# Changing a minibinder against a ribosomal RNA adenine methylase

The target is ribosomal RNA adenine methylase transferase from Bacillaceae.

Target sequence: MDRKLFLQTFLHSPTQVGSVVPSSSFMVREITDLVAKSNPATVVEFGAGTGVITRELDNYCQENQAKLLTFEKDDKLRDYLKEQFPHLPIFSDALYLPKVLDEQGLTQVDCIVCGLPFTLFPQELREQLFDIIYSTLSEDGALVMYQFSWHMRKALKQRFGSVELNFIPLNIPPAFVYYCKK

Starting binder sequence: MRPEEMTNEQLALEIADLARRLGGNGEIARQVIAAAEELMNQGPDIIELKITPDKITIEFLSDLAR

The two are predicted to dock like this:
Amino acid sequence: MDRKLFLQTFLHSPTQVGSVVPSSSFMVREITDLVAKSNPATVVEFGAGTGVITRELDNYCQENQAKLLTFEKDDKLRDYLKEQFPHLPIFSDALYLPKVLDEQGLTQVDCIVCGLPFTLFPQELREQLFDIIYSTLSEDGALVMYQFSWHMRKALKQRFGSVELNFIPLNIPPAFVYYCKK
Amino acid sequence: MRPEEMTNEQLALEIADLARRLGGNGEIARQVIAAAEELMNQGPDIIELKITPDKITIEFLSDLAR
């Protein structure tokens, strides 16, 4: 108990080095490096939020002639994203990814960047999302999932042939960026 | 040092030393070592570990692999 509370406190606290650097820059750099490592033709983003990662993904995809499909379920955030990225296809529910891909003339995705808060989801929803992620990834495709805890490692090990955790202590909050391949 | 050449305590000490170099203090570093040892003991299926100044990369043995 005391050791777990300490680790959670440490992972939540900024380091002295990281306290003046925007907290998302370390995690965003890691995510974009992992996306580039996959050399994707098609990228999907789940849980775009305010578009911090979306901006870097959009830049990468424009520079590399890759396609980006972005999902954000919150109506207000989605309207904001459409204003910031007027050329970007922005969809609502990640569960509709297979239907969206079919509408785009695609059958698979080379990289999925996922920021959905899986720890808050009921198990049935987690399993549905993992099934969609796994079935839509190409054979050489990768999931880049970022979380702020290490709790997802067990679920990912059960579903993917390769699971890599990149712990980034300088991010505020400290980030857990999973890189998973079939 | 290669991950397969390190004990769980050595791995935890490397993680704590990285945290210390990145701005932790001695008490935080000791508690990170203890927490890292607890995490490694809960699931010691690490097949690769890499430590750089900015991050710690851990590759896990997949349940699908064996």
């Amino acid at each position: 108990m005391d050791r777990k509370l300490f680790l959670q406190t440490f992972l939540h606290s900024p380091t002295q080095v990281g306290s003046v650097v925007p907290s998302s820059s370390f995690m965003v750099r890691e995510i974009t490096d992992l996306v580039a490592k996959s050399n994707p033709a098609t990228v999907v983003e789940f849980g775009a939020g305010t578009g911090v990662i979306t901006r870097e993904l959009d830049n990468y995809c424009q520079e590399n002639q890759a396609k980006l499909l972005t999902f954000e379920k919150d109506d207000k955030l989605r309207d904001y994203l459409k204003e910031q990225f007027p050329h970007l296809p922005i969809f609502s529910d990640a569960l509709y990814l297979p239907k969206v891909l079919d509408e785009q003339g695609l059958t698979q995705v080379d990289c999925i960047v996922c920021g959905l808060p899986f720890t808050l989801f009921p198990q049935e929803l987690r399993e549905q999302l993992f099934d969609i992620i796994y079935s839509t990834l190409s054979e050489d495709g990768a999931l880049v999932m970022y979380q702020f805890s290490w709790h997802m490692r067990k679920a990912l090990k059960q579903r993917f042939g390769s699971v890599e955790l990149n712990f980034i202590p300088l991010n505020i909050p400290p980030a857990f960026v999973y890189y998973c391949k079939k | 040092m290669r991950p397969e050449e390190m004990t769980n305590e050595q791995l935890a000490l490397e993680i704590a030393d990285l945290a210390r170099r990145l701005g932790g203090n001695g008490e935080i570093a000791r508690q990170v070592i203890a927490a890292a040892e607890e995490l490694m003991n809960q699931g010691p299926d690490i097949i690769e570990l890499k430590i750089t100044p900015d991050k710690i990369t851990i590759e896990f043995l997949s349940d699908l692999a064996r």

All structures and outcomes here are computed predictions of the interface, not laboratory measurements.

## Trial 1

Binder loop residue Ser62 hydrogen-bonds to the backbone of target Lys157 and Phe160 and rests against Gly161. What comes of changing Ser62 to Tyr?

The calculation disfavors it, and the starting design remains the current lead. The variant cannot be placed reliably on the target, perhaps because a bulky ring cannot fit where serine's small side chain reaches the backbone.

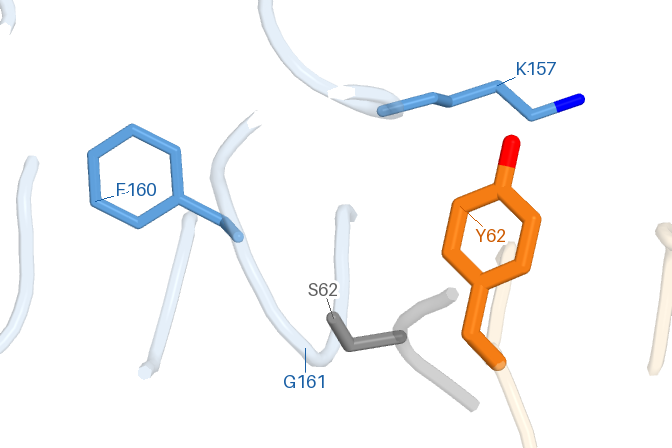
Ser62 to Tyr, with the old side chain gray, the new one orange, and target Lys157, Phe160 and Gly161 blue. The close-ups each come from a single predicted structure, whose polar contacts are dashed; the text goes by what most predictions agree on, which may be fewer bonds.

## Trial 2

Ala12, in the binder's first helix, has no lasting target contact, while Val32, in its second, touches target Phe6 and Phe10. How do Ala12 to Leu and Val32 to Leu fare together?

The modelled interaction gets stronger, and both join the current lead. The binder shifts: Leu32 meets target Phe167 and Ile58 meets target Trp150, while the second helix loses contacts with target Phe6, Leu7 and Phe10. Leu12 has no steady partner. The new hydrophobic packing may fit better, but neither change can be credited alone.

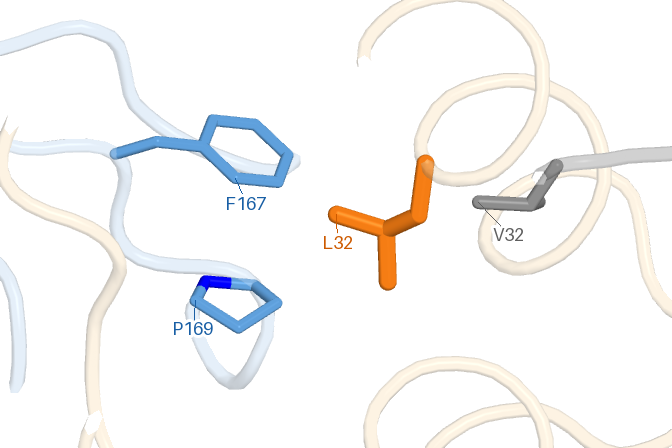
Val32 to Leu near target Phe167 and Pro169, with the old binder overlaid on the new pose.

## Trial 3

On the binder's second strand, Lys55 forms a salt bridge with target Glu30 and touches Ile168. What does Lys55 to Arg do?

The predicted effect is negative, so lysine stays. Arginine keeps the salt bridge, but the binder shifts and the side chain touches target Asn166 instead of Ile168. Shape seems to matter here as well as charge.

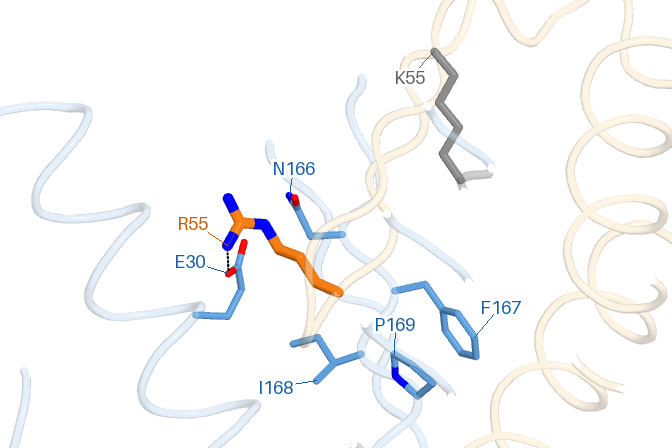
Lys55 to Arg near target Glu30, Asn166 and Ile168, with the old binder overlaid on the new pose.

## Trial 4

Binder Glu27, in the second helix, has no steady partner; loop residue Asp63 shares a backbone hydrogen bond with target Lys157 and touches Gln158. What follows from Glu27 to Asp plus Asp63 to Leu?

The pair is computed to be strongly unfavorable and is dropped. No dependable binding arrangement emerges. Losing a negative charge beside the target's lysine could hurt, as could aspartate's poor fit for a helix.

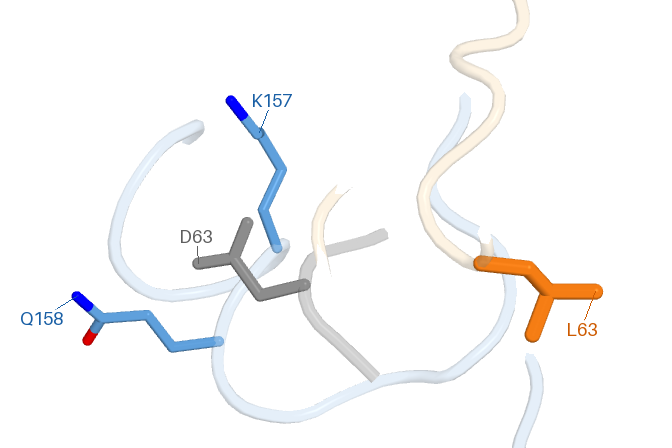
Asp63 to Leu, overlaid on the earlier pose beside target Lys157 and Gln158.

## Trial 5

What if the only change is Asp63 to Ala, at that same binder loop position against target Lys157 and Gln158?

It is disfavored by the calculation, and Asp63 stays. Placement is again uncertain. Both alanine and leucine can make backbone hydrogen bonds, so the aspartate side chain probably contributes something of its own, plausibly its charge.

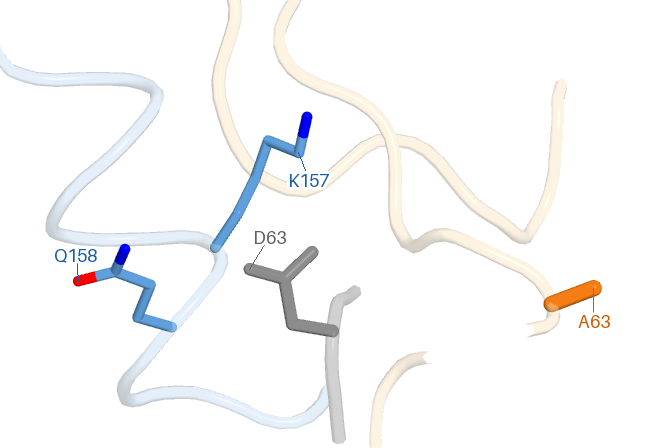
Asp63 to Ala, overlaid on the earlier pose beside target Lys157 and Gln158.

## Trial 6

In the binder's second strand, Lys55 pairs with target Glu30 and touches Ile168, while Ile56 meets target Phe167 through packing and a backbone hydrogen bond. What about Lys55 to Phe with Ile56 to Tyr?

The modelled interaction gets much weaker, and neither is kept. The binder has no reliable position. Phenylalanine cannot form the salt bridge, and the two rings may crowd the strand pairing.

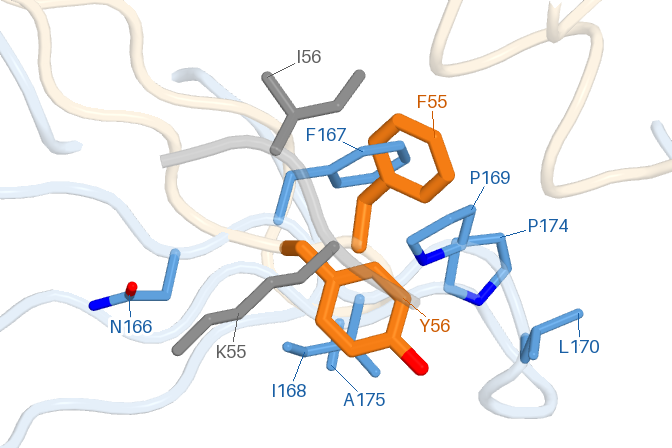
Lys55 to Phe and Ile56 to Tyr, overlaid on the earlier pose near target Asn166, Phe167 and Ile168.

## Trial 7

Binder Phe60, on the second strand, nestles among target Arg153, Lys157, Val163 and Leu165, bonding to Val163 backbone to backbone. How does Phe60 to Trp fare?

Its predicted effect is strongly negative, so Phe60 remains. The variant finds no trustworthy placement, which suggests that this site suits a single ring better than the larger indole.

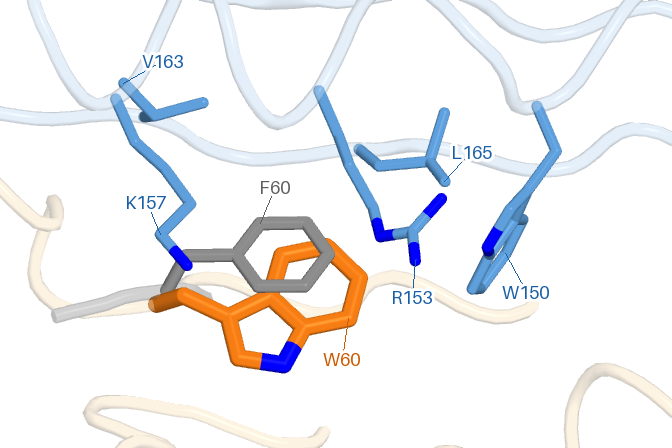
Phe60 to Trp, overlaid on the earlier pose among target Trp150, Arg153, Lys157, Val163 and Leu165.

## Trial 8

Gly43, in the loop after the binder's second helix, makes no consistent target contact. What is the effect of Gly43 to Asn?

The calculation strongly favors it, and it enters the current lead. Asn43 makes a backbone hydrogen bond to target Arg3 and the binder shifts, bringing its Leu12, Leu13 and Leu32 against target Phe176, Phe167 and Leu7, respectively. Replacing flexible glycine may settle the loop in a shape that lets both helices engage.

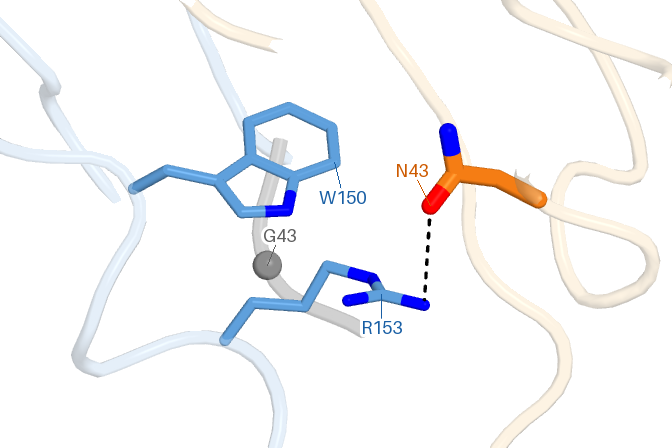
Gly43 to Asn near target Trp150 and Arg153, with the old binder overlaid on the new pose.

## Trial 9

Ile51, on the binder's first strand, pairs with the backbone of target Phe6 and Gln8 and touches Leu7. Binder Lys55 contacts target Glu30, Asn166 and Ile168. What happens with Ile51 to Leu and Lys55 to Arg?

Together they are computed to be highly unfavorable, and the current lead stands. Arg55 keeps lysine's partners, but Leu51 loses its hold, and binder Thr52 and Leu61 part from target Gln8 and Met1. Isoleucine's strand-friendly branching may be missed, although the arginine, unfavorable earlier, could share the blame.

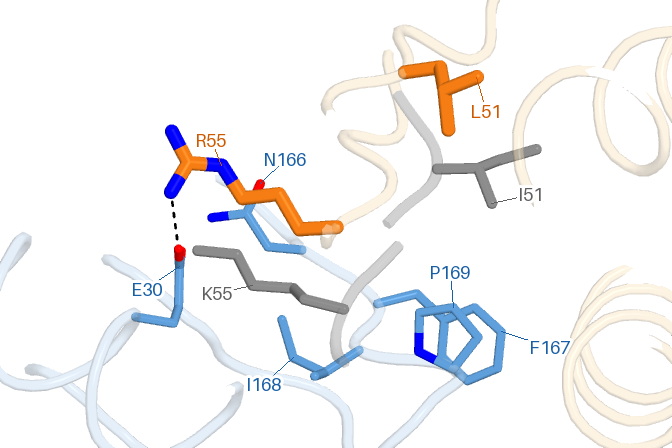
Lys55 to Arg and Ile51 to Leu with target Glu30, Asn166 and Ile168, the old binder overlaid on the new pose.

## Trial 10

Leu22, in the binder's first helix, lies against target Thr9. Where does Leu22 to Val take the design?

The predicted effect is positive, and valine is carried forward. It touches target Phe10 in this model, so the shorter side chain may fit more comfortably against this loop.

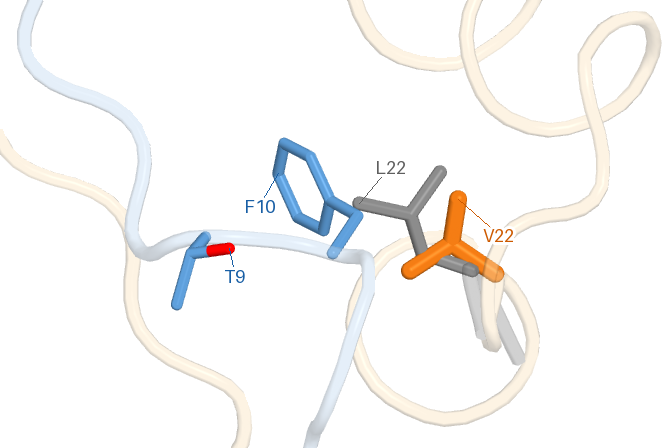
Leu22 to Val beside target Thr9 and Phe10.

## Trial 11

In the binder's second helix, Ala29 has no regular partner and Asn41 only grazes target Arg3. What results from Ala29 to Arg and Asn41 to Arg?

The pair is favored by the calculation, and both join the current lead. Arg29 just brushes target Leu7, and Arg41 still only grazes target Arg3. These faint contacts do not explain the gain.

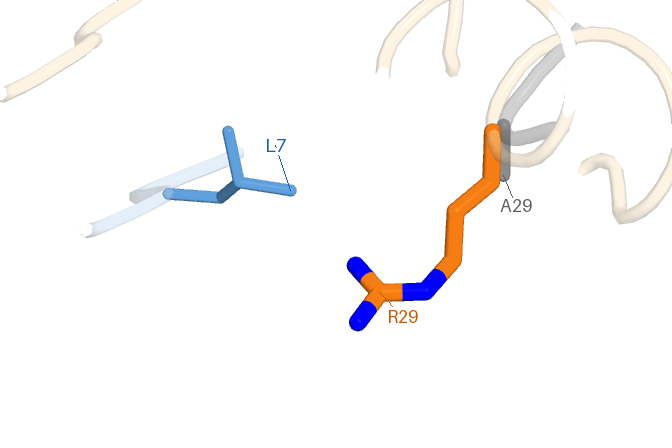
Ala29 to Arg beside target Leu7.

## Trial 12

Binder Leu32 rests on target Leu7, while Glu59, on the second strand, scarcely reaches target Val163 and Glu164. How do Leu32 to Val and Glu59 to Ser compare with the current lead?

The predicted effect is about neutral, and neither is adopted. Both positions keep their partners. Binder Arg29 settles onto target Leu7 as binder Ile33 leaves it, and binder Thr52 loses target Gln8; these differences may roughly cancel.

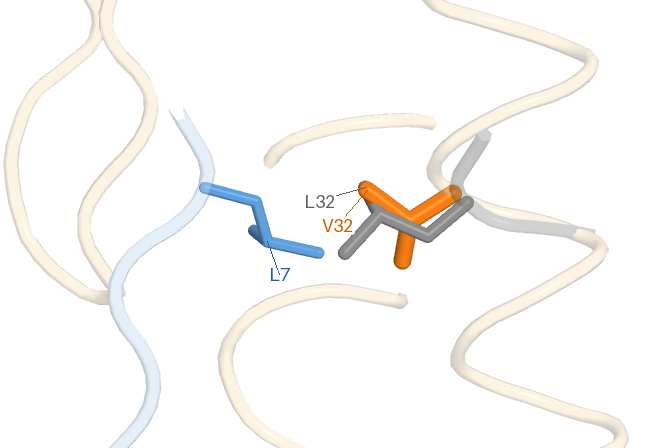
Leu32 to Val beside target Leu7.

## Trial 13

Binder loop residue Ile46 makes a backbone hydrogen bond to target Arg3. What does Ile46 to Val bring?

The modelled interaction is essentially unchanged, so Ile46 stays. The bond persists, presumably because it depends little on the side chain. Binder Asp63 gains a salt bridge with target Lys157, without evident net benefit.

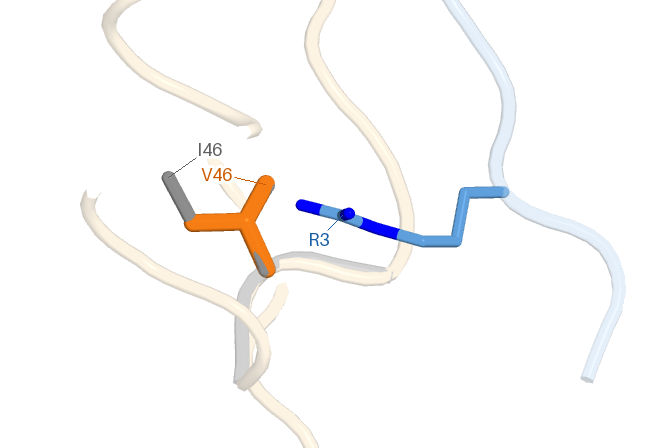
Ile46 to Val beside target Arg3.

## Trial 14

Binder Ile51 holds the first strand against target Phe6, Leu7 and Gln8. What happens on changing Ile51 to Trp?

The modelled interaction gets weaker, and isoleucine is retained. Trp51 has no lasting target contact, and binder Ile33 and Thr52 lose target Leu7 and Gln8. Neither tryptophan nor leucine preserves the pairing, suggesting a preference for a side chain branched close to the backbone.

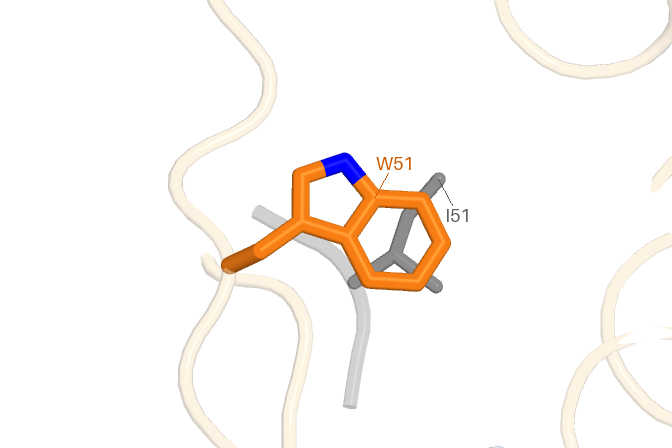
Ile51 to Trp, with the old binder overlaid on the new pose and no target residue near enough to draw.

## Trial 15

Ile58, on the binder's second strand, touches target Trp150 and Leu165 and pairs with the latter's backbone. Binder loop residue Leu61 skims target Lys157. What of Ile58 to Val with Leu61 to Glu?

The calculation shows no clear preference, so the current lead stands. Val58 keeps target Leu165 but loses Trp150, and Glu61 touches target Met1. Binder Asn43 gains a hydrogen bond to target Arg153, and binder Asp63 a salt bridge with target Lys157, possibly offsetting the lost packing.

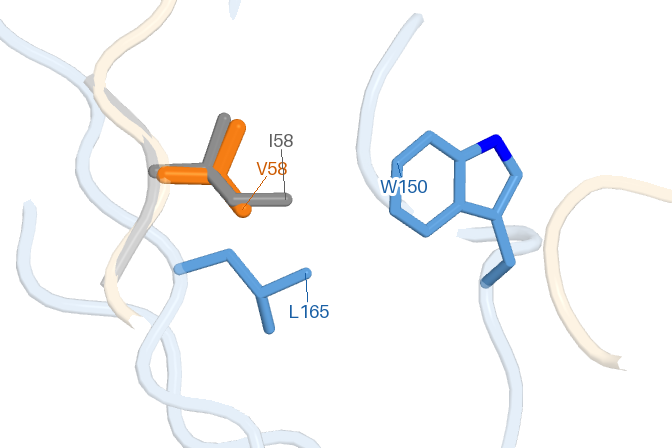
Ile58 to Val beside target Trp150 and Leu165.

## Which design comes out best?

The lead from trial 11 is best overall, and is strongly favored over the start by the calculation. It carries Ala12 to Leu, Leu22 to Val, Ala29 to Arg, Val32 to Leu, Asn41 to Arg and Gly43 to Asn. In its final model, Val22 touches target Thr9 rather than Phe10, so that residue's exact partner is uncertain.

Final sequence: MRPEEMTNEQLLLEIADLARRVGGNGEIRRQLIAAAEELMRQNPDIIELKITPDKITIEFLSDLAR

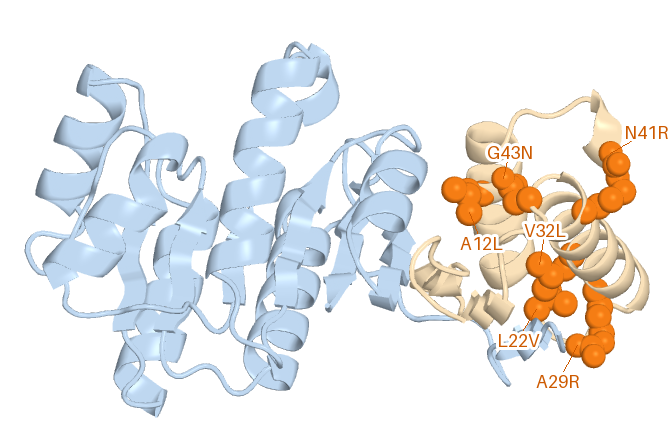
The final complex, with the target pale blue, the binder pale orange, and side chains that differ from the start as orange spheres.

## What does this target want from a binder?

The predictions favor backbone pairing along two target strands: binder Ile47, Leu49 and Ile51 with target Lys4, Phe6 and Gln8, and binder Ile56, Ile58 and Phe60 with target Phe167, Leu165 and Val163. Among the residues tried, they prefer isoleucine at binder position 51, phenylalanine at 60, and lysine at 55, facing target Glu30. Small, polar Ser62 and acidic Asp63 suit the binder loop beside target Lys157.

They also favor asparagine over glycine at binder position 43, near target Arg3, and a pose with aliphatic helix residues on the target: Leu12 and Leu13 at target Phe167, Val22 near target Thr9, and Leu32 at target Leu7. Valine appears tolerated at binder position 46 and, in the combinations tried, at 32 and 58.

The predictions argue against larger rings at binder positions 51, 60 and 62, aromatics at 55 and 56 together, arginine at 55, and nonpolar replacements for Asp63.